Designing a minibinder against Butyrivibrio FlgN

A phenylalanine projects from a helix of the FlgN protein from Butyrivibrio, with an arginine and a methionine on the following turns. This is part of the site for a 64-residue binder with two helices. Nothing here is measured: both the structures and the outcomes are computed predictions.

Target sequence: MLTSSLDMLEESLVKKIDILTRIEDENEKQREVLSSMDEEREAEFDATIDKKTELIDQLGLLDDGFQSLFDRVKEEIGANKDQYKEQIKRMQKLIEEITGKSASIEASEHRNKRLAEQYFSSIRQKMAQGKRSSAVAFNYYQTMTNFKDIPPQFLDNKN

Starting binder: MDEEGKEIVKGIFDEGVEIADELIENGDDSPEKIEMVEILFRSSKRLYRYFKASGRFNFLFHNN

Every substitution is in the binder, and each variant is built on and compared with the best design so far.

Does changing isoleucine 12 to aspartate and alanine 53 to glutamate make a better or a worse binder? Ile12 rests against target Phe120 and Arg124, while Ala53 grazes target Ile49, Thr53 and Ile56. The prediction is a far worse binder, with no reliable placement on the target. Burying a charge beside Phe120 may be costly, but neither substitution is tested alone.

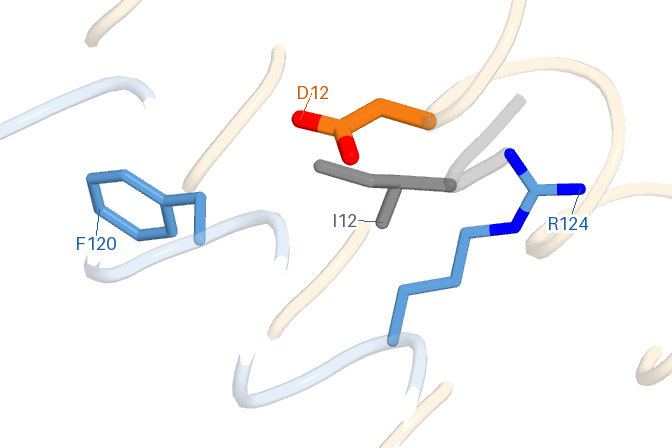
Isoleucine 12 to aspartate, overlaid on the earlier pose, with the old side chain gray, the new one orange, and target Phe120 and Arg124 blue. The close-ups each come from a single predicted structure, whose polar contacts are dashed; the description keeps to bonds found in a majority of the models.

Is affinity likely to rise or fall on changing tyrosine 50 to tryptophan and phenylalanine 61 to tryptophan? Tyr50 sits among target Gln30, Phe45, Asn112, Lys113 and Ala116, and Phe61 against target Leu20, Ser102 and Ile105. Likely neither; predicted affinity holds. The binder shifts, with Trp50 hydrogen bonding to target Gln30 and Trp61 to target Glu106. Contacts with target Arg124 are lost, perhaps offsetting these gains.

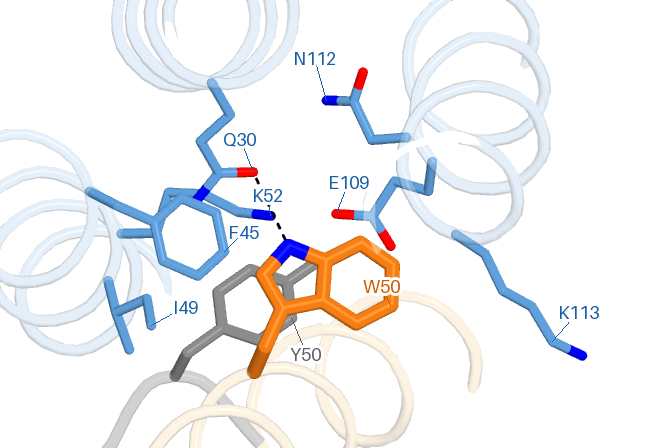
Tyrosine 50 to tryptophan among target Gln30, Phe45, Ile49 and Lys113.

Could phenylalanine 57 to leucine, in the second helix against target Ile23, Ile56 and Glu109, boost binding? Yes, predicted binding improves, and the substitution is kept. Leu57 touches the same residues, while the pose adjusts and binder Arg46 reaches target Phe45. The smaller hydrophobic side chain may let the helix settle better, despite some lost contacts elsewhere.

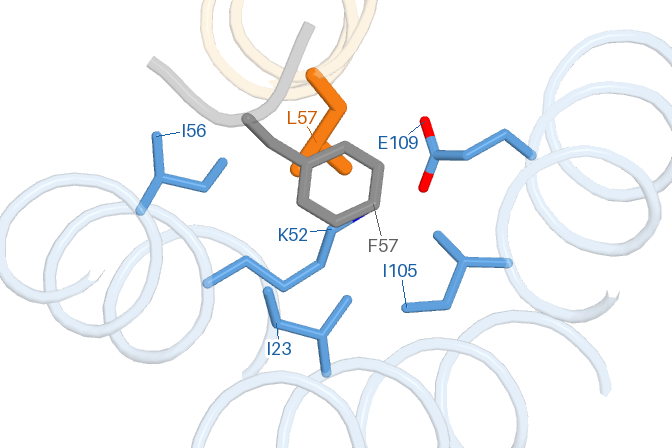
Phenylalanine 57 to leucine beside target Ile23, Ile56 and Glu109.

Is the binder better or worse with valine 17 to phenylalanine, at a first-helix position lacking steady target contact? It is predicted to be far worse, and no dependable pose emerges. The large ring may crowd the binder's own fold or the nearby target.

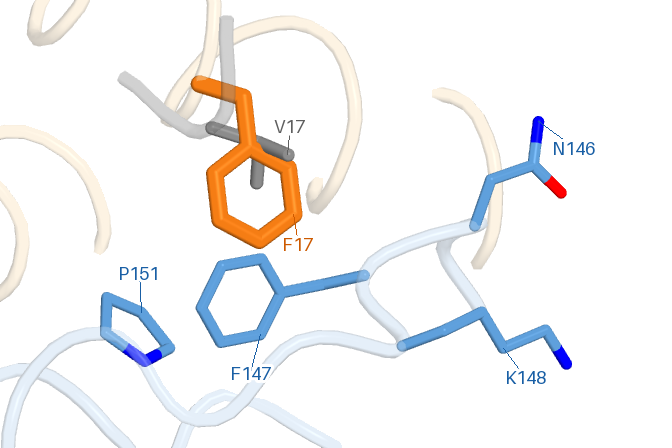
Valine 17 to phenylalanine, overlaid on the earlier pose near target Phe147 and Pro151.

Would valine 37 to aspartate, at a second-helix position with no lasting target contact, gain or lose affinity? It is expected to lose affinity. Asp37 meets target Val136, but the binder shifts and its Ile12 and Met36 leave target Arg124 and Lys131, respectively. Aspartate favors helices poorly, and its charge may not suit these surroundings.

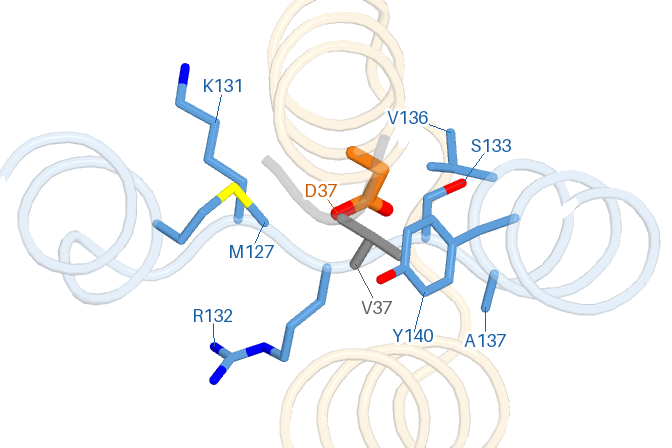
Valine 37 to aspartate near target Lys131, Val136 and Tyr140.

Could arginine 42 to isoleucine strengthen binding, given that this second-helix arginine has no steady target partner? No, predicted binding stays level. Ile42 finds no partner either, which may explain the indifference, although binder Tyr50 loses a hydrogen bond to the backbone of target Asn112.

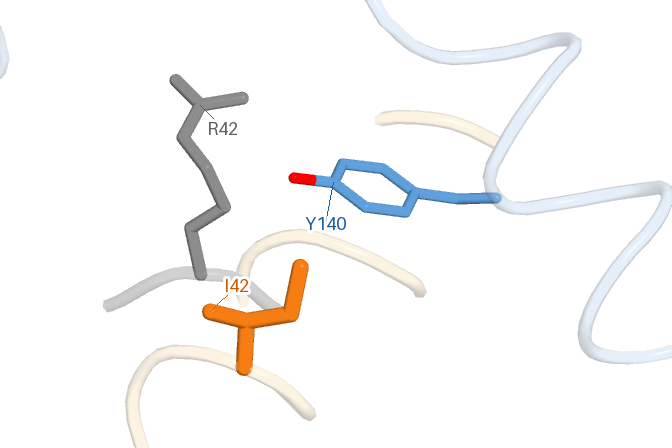
Arginine 42 to isoleucine near target Tyr140.

Do isoleucine 12 to leucine and leucine 47 to alanine make a better or a worse binder? Both old residues touch target Phe120, from different helices, and Ile12 also meets target Arg124. The prediction is a better binder, and both are carried forward. The new residues keep those contacts, binder Ile8 and Phe51 join them on Phe120, and binder Arg42 forms a salt bridge with target Glu42. The pair may let the helices close more snugly around the ring, though neither substitution can be credited alone.

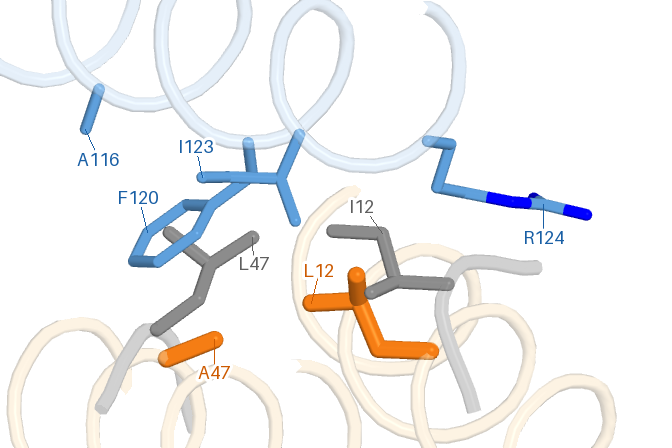
Isoleucine 12 to leucine and leucine 47 to alanine around target Ala116, Phe120, Ile123 and Arg124.

Is affinity gained or lost with phenylalanine 51 to valine and serine 54 to aspartate? Phe51 lies against target Phe120, and Ser54 hydrogen bonds to target Glu109. Probably neither; computed affinity holds. Val51 loses steady contact, and Asp54 puts a negative charge near Glu109. New packing of binder Arg46 and Leu60 against target Asp46 and Gly60 may compensate.

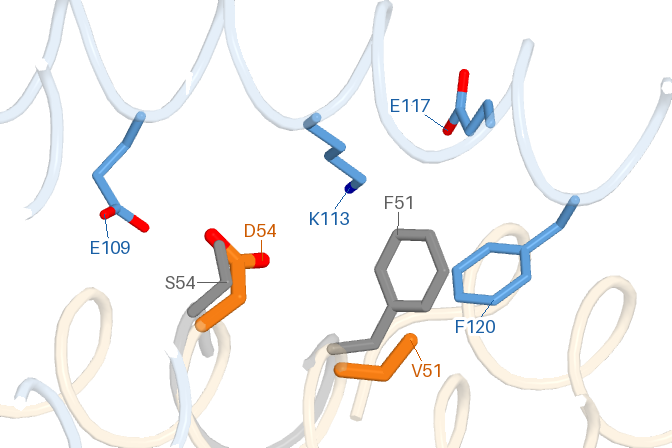
Phenylalanine 51 to valine and serine 54 to aspartate near target Glu109 and Phe120.

Could glutamate 15 to leucine and aspartate 21 to threonine boost binding? In the first helix, Glu15 only brushes target Arg124, and Asp21 has no steady partner. Yes, modelled binding improves, and both are kept. Leu15 lies against target Met127 and Ala128, Thr21 grazes target Tyr140, and the backbone of binder Gly11 regains a hydrogen bond to Arg124. Leucine plausibly suits this nonpolar patch better than glutamate, but its effect is not isolated.

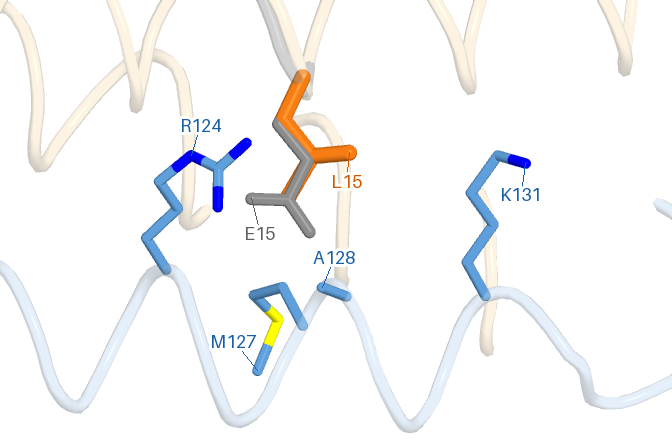
Glutamate 15 to leucine near target Met127 and Ala128, with the old binder overlaid on the new pose.

Does the binder become better or worse with aspartate 14 to glutamate and proline 31 to isoleucine, where neither old residue steadily touches the target? It is predicted to become far worse, with no trustworthy pose. The contacts do not explain this.

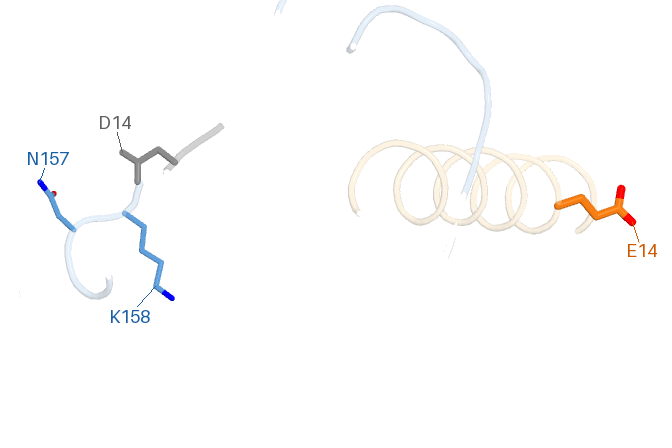
Aspartate 14 to glutamate, overlaid on the earlier pose near target Asn157 and Lys158.

Should affinity rise or fall with aspartate 14 to asparagine and arginine 42 to lysine? Asp14 has no steady partner, while Arg42 now pairs with target Glu42. Likely neither; affinity is expected to hold. Neither new residue keeps a target contact, suggesting that this salt bridge is dispensable.

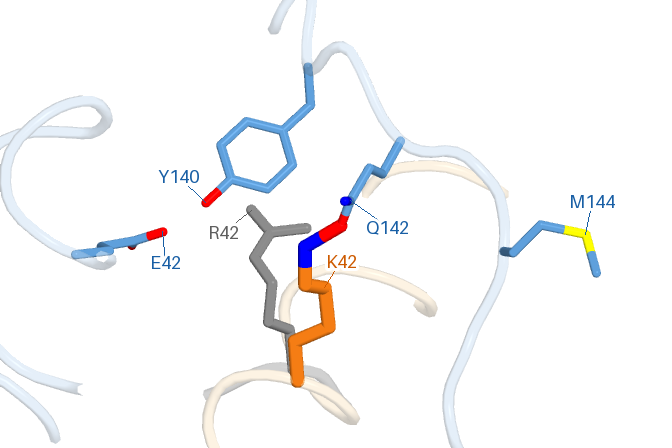
Arginine 42 to lysine near target Glu42, Tyr140 and Met144.

Might phenylalanine 13 to tyrosine and leucine 15 to tyrosine strengthen binding? Phe13 touches target Phe147 and Leu155, and Leu15 touches target Met127 and Ala128. No, predicted binding weakens. Tyr15 keeps its neighbors, but Tyr13 loses its own, and binder Gly11 and Glu18 let go of target Arg124 and Lys131. An added hydroxyl at 13 or extra bulk at 15 may displace the first helix.

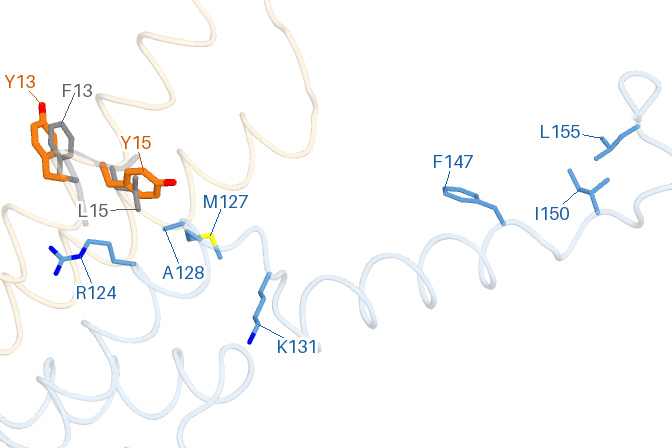
Phenylalanine 13 to tyrosine and leucine 15 to tyrosine near target Met127, Ala128, Phe147 and Leu155.

Does aspartate 29 to leucine, in the connecting loop that skims target Val136, Ala137 and Phe138, give a better or a worse binder? Neither; it is predicted to stay comparable. Leu29 makes no lasting contact, though binder Ile34 reaches target Tyr140. The position seems too peripheral to reward a hydrophobic side chain.

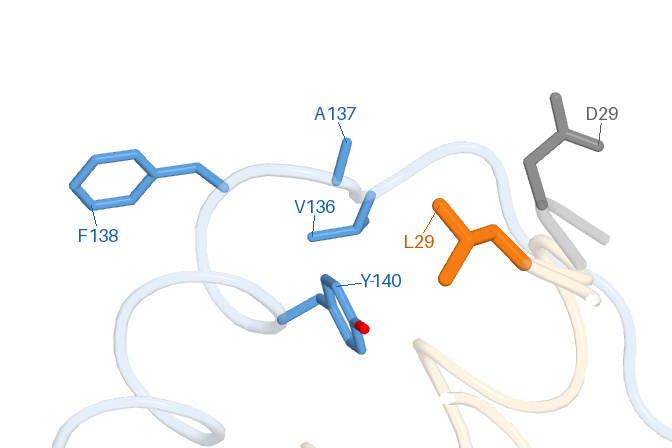
Aspartate 29 to leucine near target Val136, Ala137 and Phe138.

Will alanine 53 to isoleucine gain or lose affinity, where alanine lightly touches target Thr53 and Ile56? Probably neither; modelled affinity holds. Ile53 packs against target Lys52 and Thr53, but binder Tyr50 loses target Ile49, so the larger side chain may simply trade contacts.

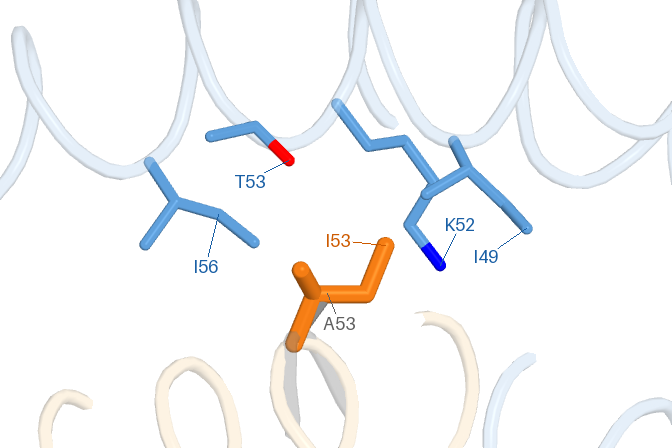
Alanine 53 to isoleucine beside target Ile49, Lys52, Thr53 and Ile56.

Could aspartate 14 to proline and glutamate 18 to asparagine boost binding? Asp14 lacks steady contact, whereas Glu18 forms a salt bridge with target Lys131. No, predicted binding falls sharply. Neither new residue engages the target, and binder Gly11 and Ile19 lose target Arg124 and Lys131. Proline, lacking a backbone amide hydrogen, probably disrupts the first helix, and the lost salt bridge may add to the cost.

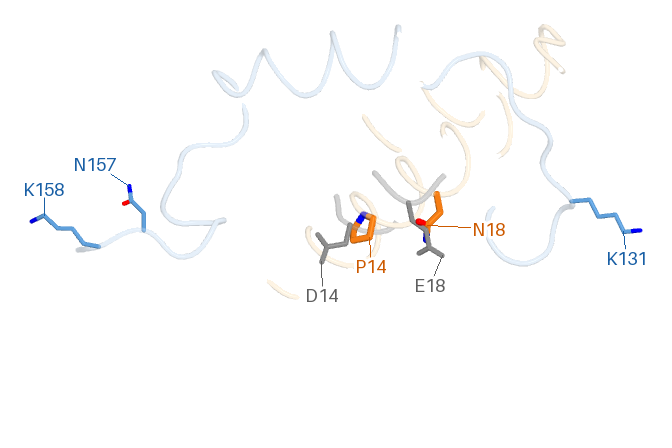
Aspartate 14 to proline and glutamate 18 to asparagine near target Lys131, Asn157 and Lys158.

Is the binder better or worse with lysine 6 to tyrosine and proline 31 to isoleucine? Lys6 leans on target Phe154, and Pro31 has no steady partner. Neither; the prediction is comparable. Neither new residue holds a contact, while binder Glu4 gains a salt bridge with target Lys113. Since Ile31 is tolerated here, its earlier poor showing may stem from binder Glu14 or from that combination.

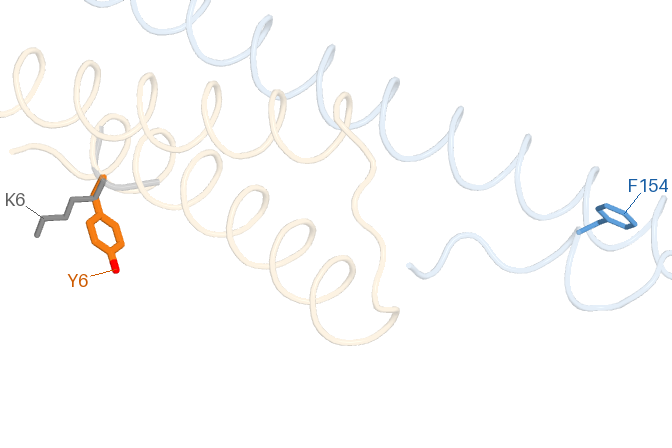
Lysine 6 to tyrosine near target Phe154.

Is phenylalanine 61 to methionine likely to gain or lose affinity, where the ring touches target Leu20, Ser102, Ile105 and Glu106? Likely neither; predicted affinity holds. Met61 keeps all but Glu106, suggesting that a flexible nonpolar chain can stand in for the ring.

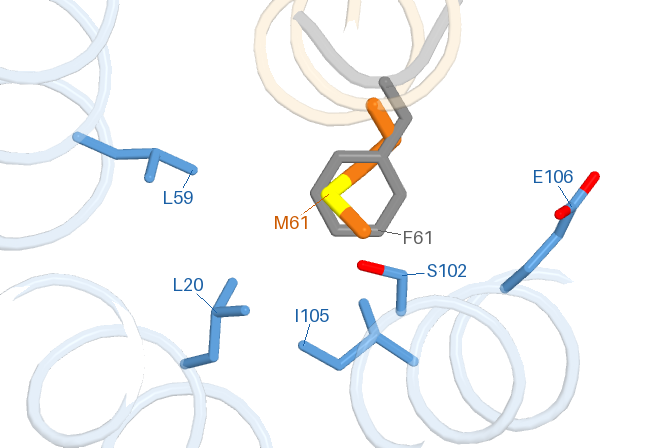
Phenylalanine 61 to methionine beside target Leu20, Ser102, Ile105 and Glu106.

The best design overall, predicted to be far better than the start, carries isoleucine 12 to leucine, glutamate 15 to leucine, aspartate 21 to threonine, leucine 47 to alanine and phenylalanine 57 to leucine.

Final binder: MDEEGKEIVKGLFDLGVEIATELIENGDDSPEKIEMVEILFRSSKRAYRYFKASGRLNFLFHNN

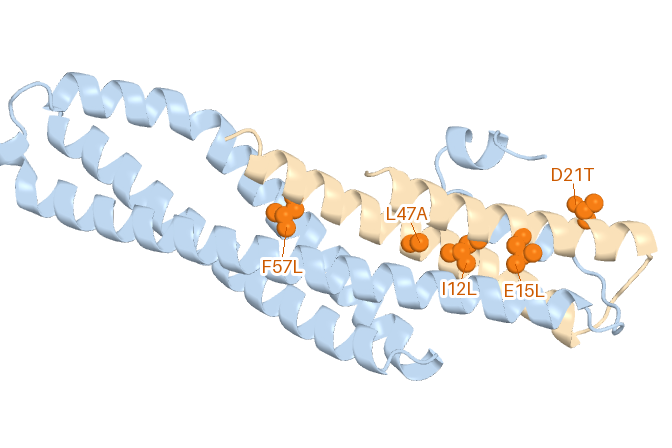
The final complex, with the target pale blue, the binder pale orange, and side chains that differ from the start as orange spheres.

The predictions favor a binder that surrounds target Phe120 with well-fitted nonpolar side chains, here Ile8, Leu12, Ala47 and Phe51. They also favor binder Leu15 on target Met127 and Ala128, binder Phe13 on target Phe147 and Leu155, and leucine over phenylalanine at binder position 57, against target Ile23 and Ile56. Binder position 50 accepts tyrosine or tryptophan, and position 61 several large hydrophobic residues.

Among polar contacts, the favored design keeps binder Glu18 paired with target Lys131 and the backbone of binder Gly11 bonded to target Arg124, while binder positions 29 and 42 appear tolerant. The predictions argue against a bulky ring at binder position 17 and aspartate at 37. Less certainly, because the substitutions come in pairs, they discourage charge at 12, proline or glutamate at 14, and tyrosines at 13 and 15.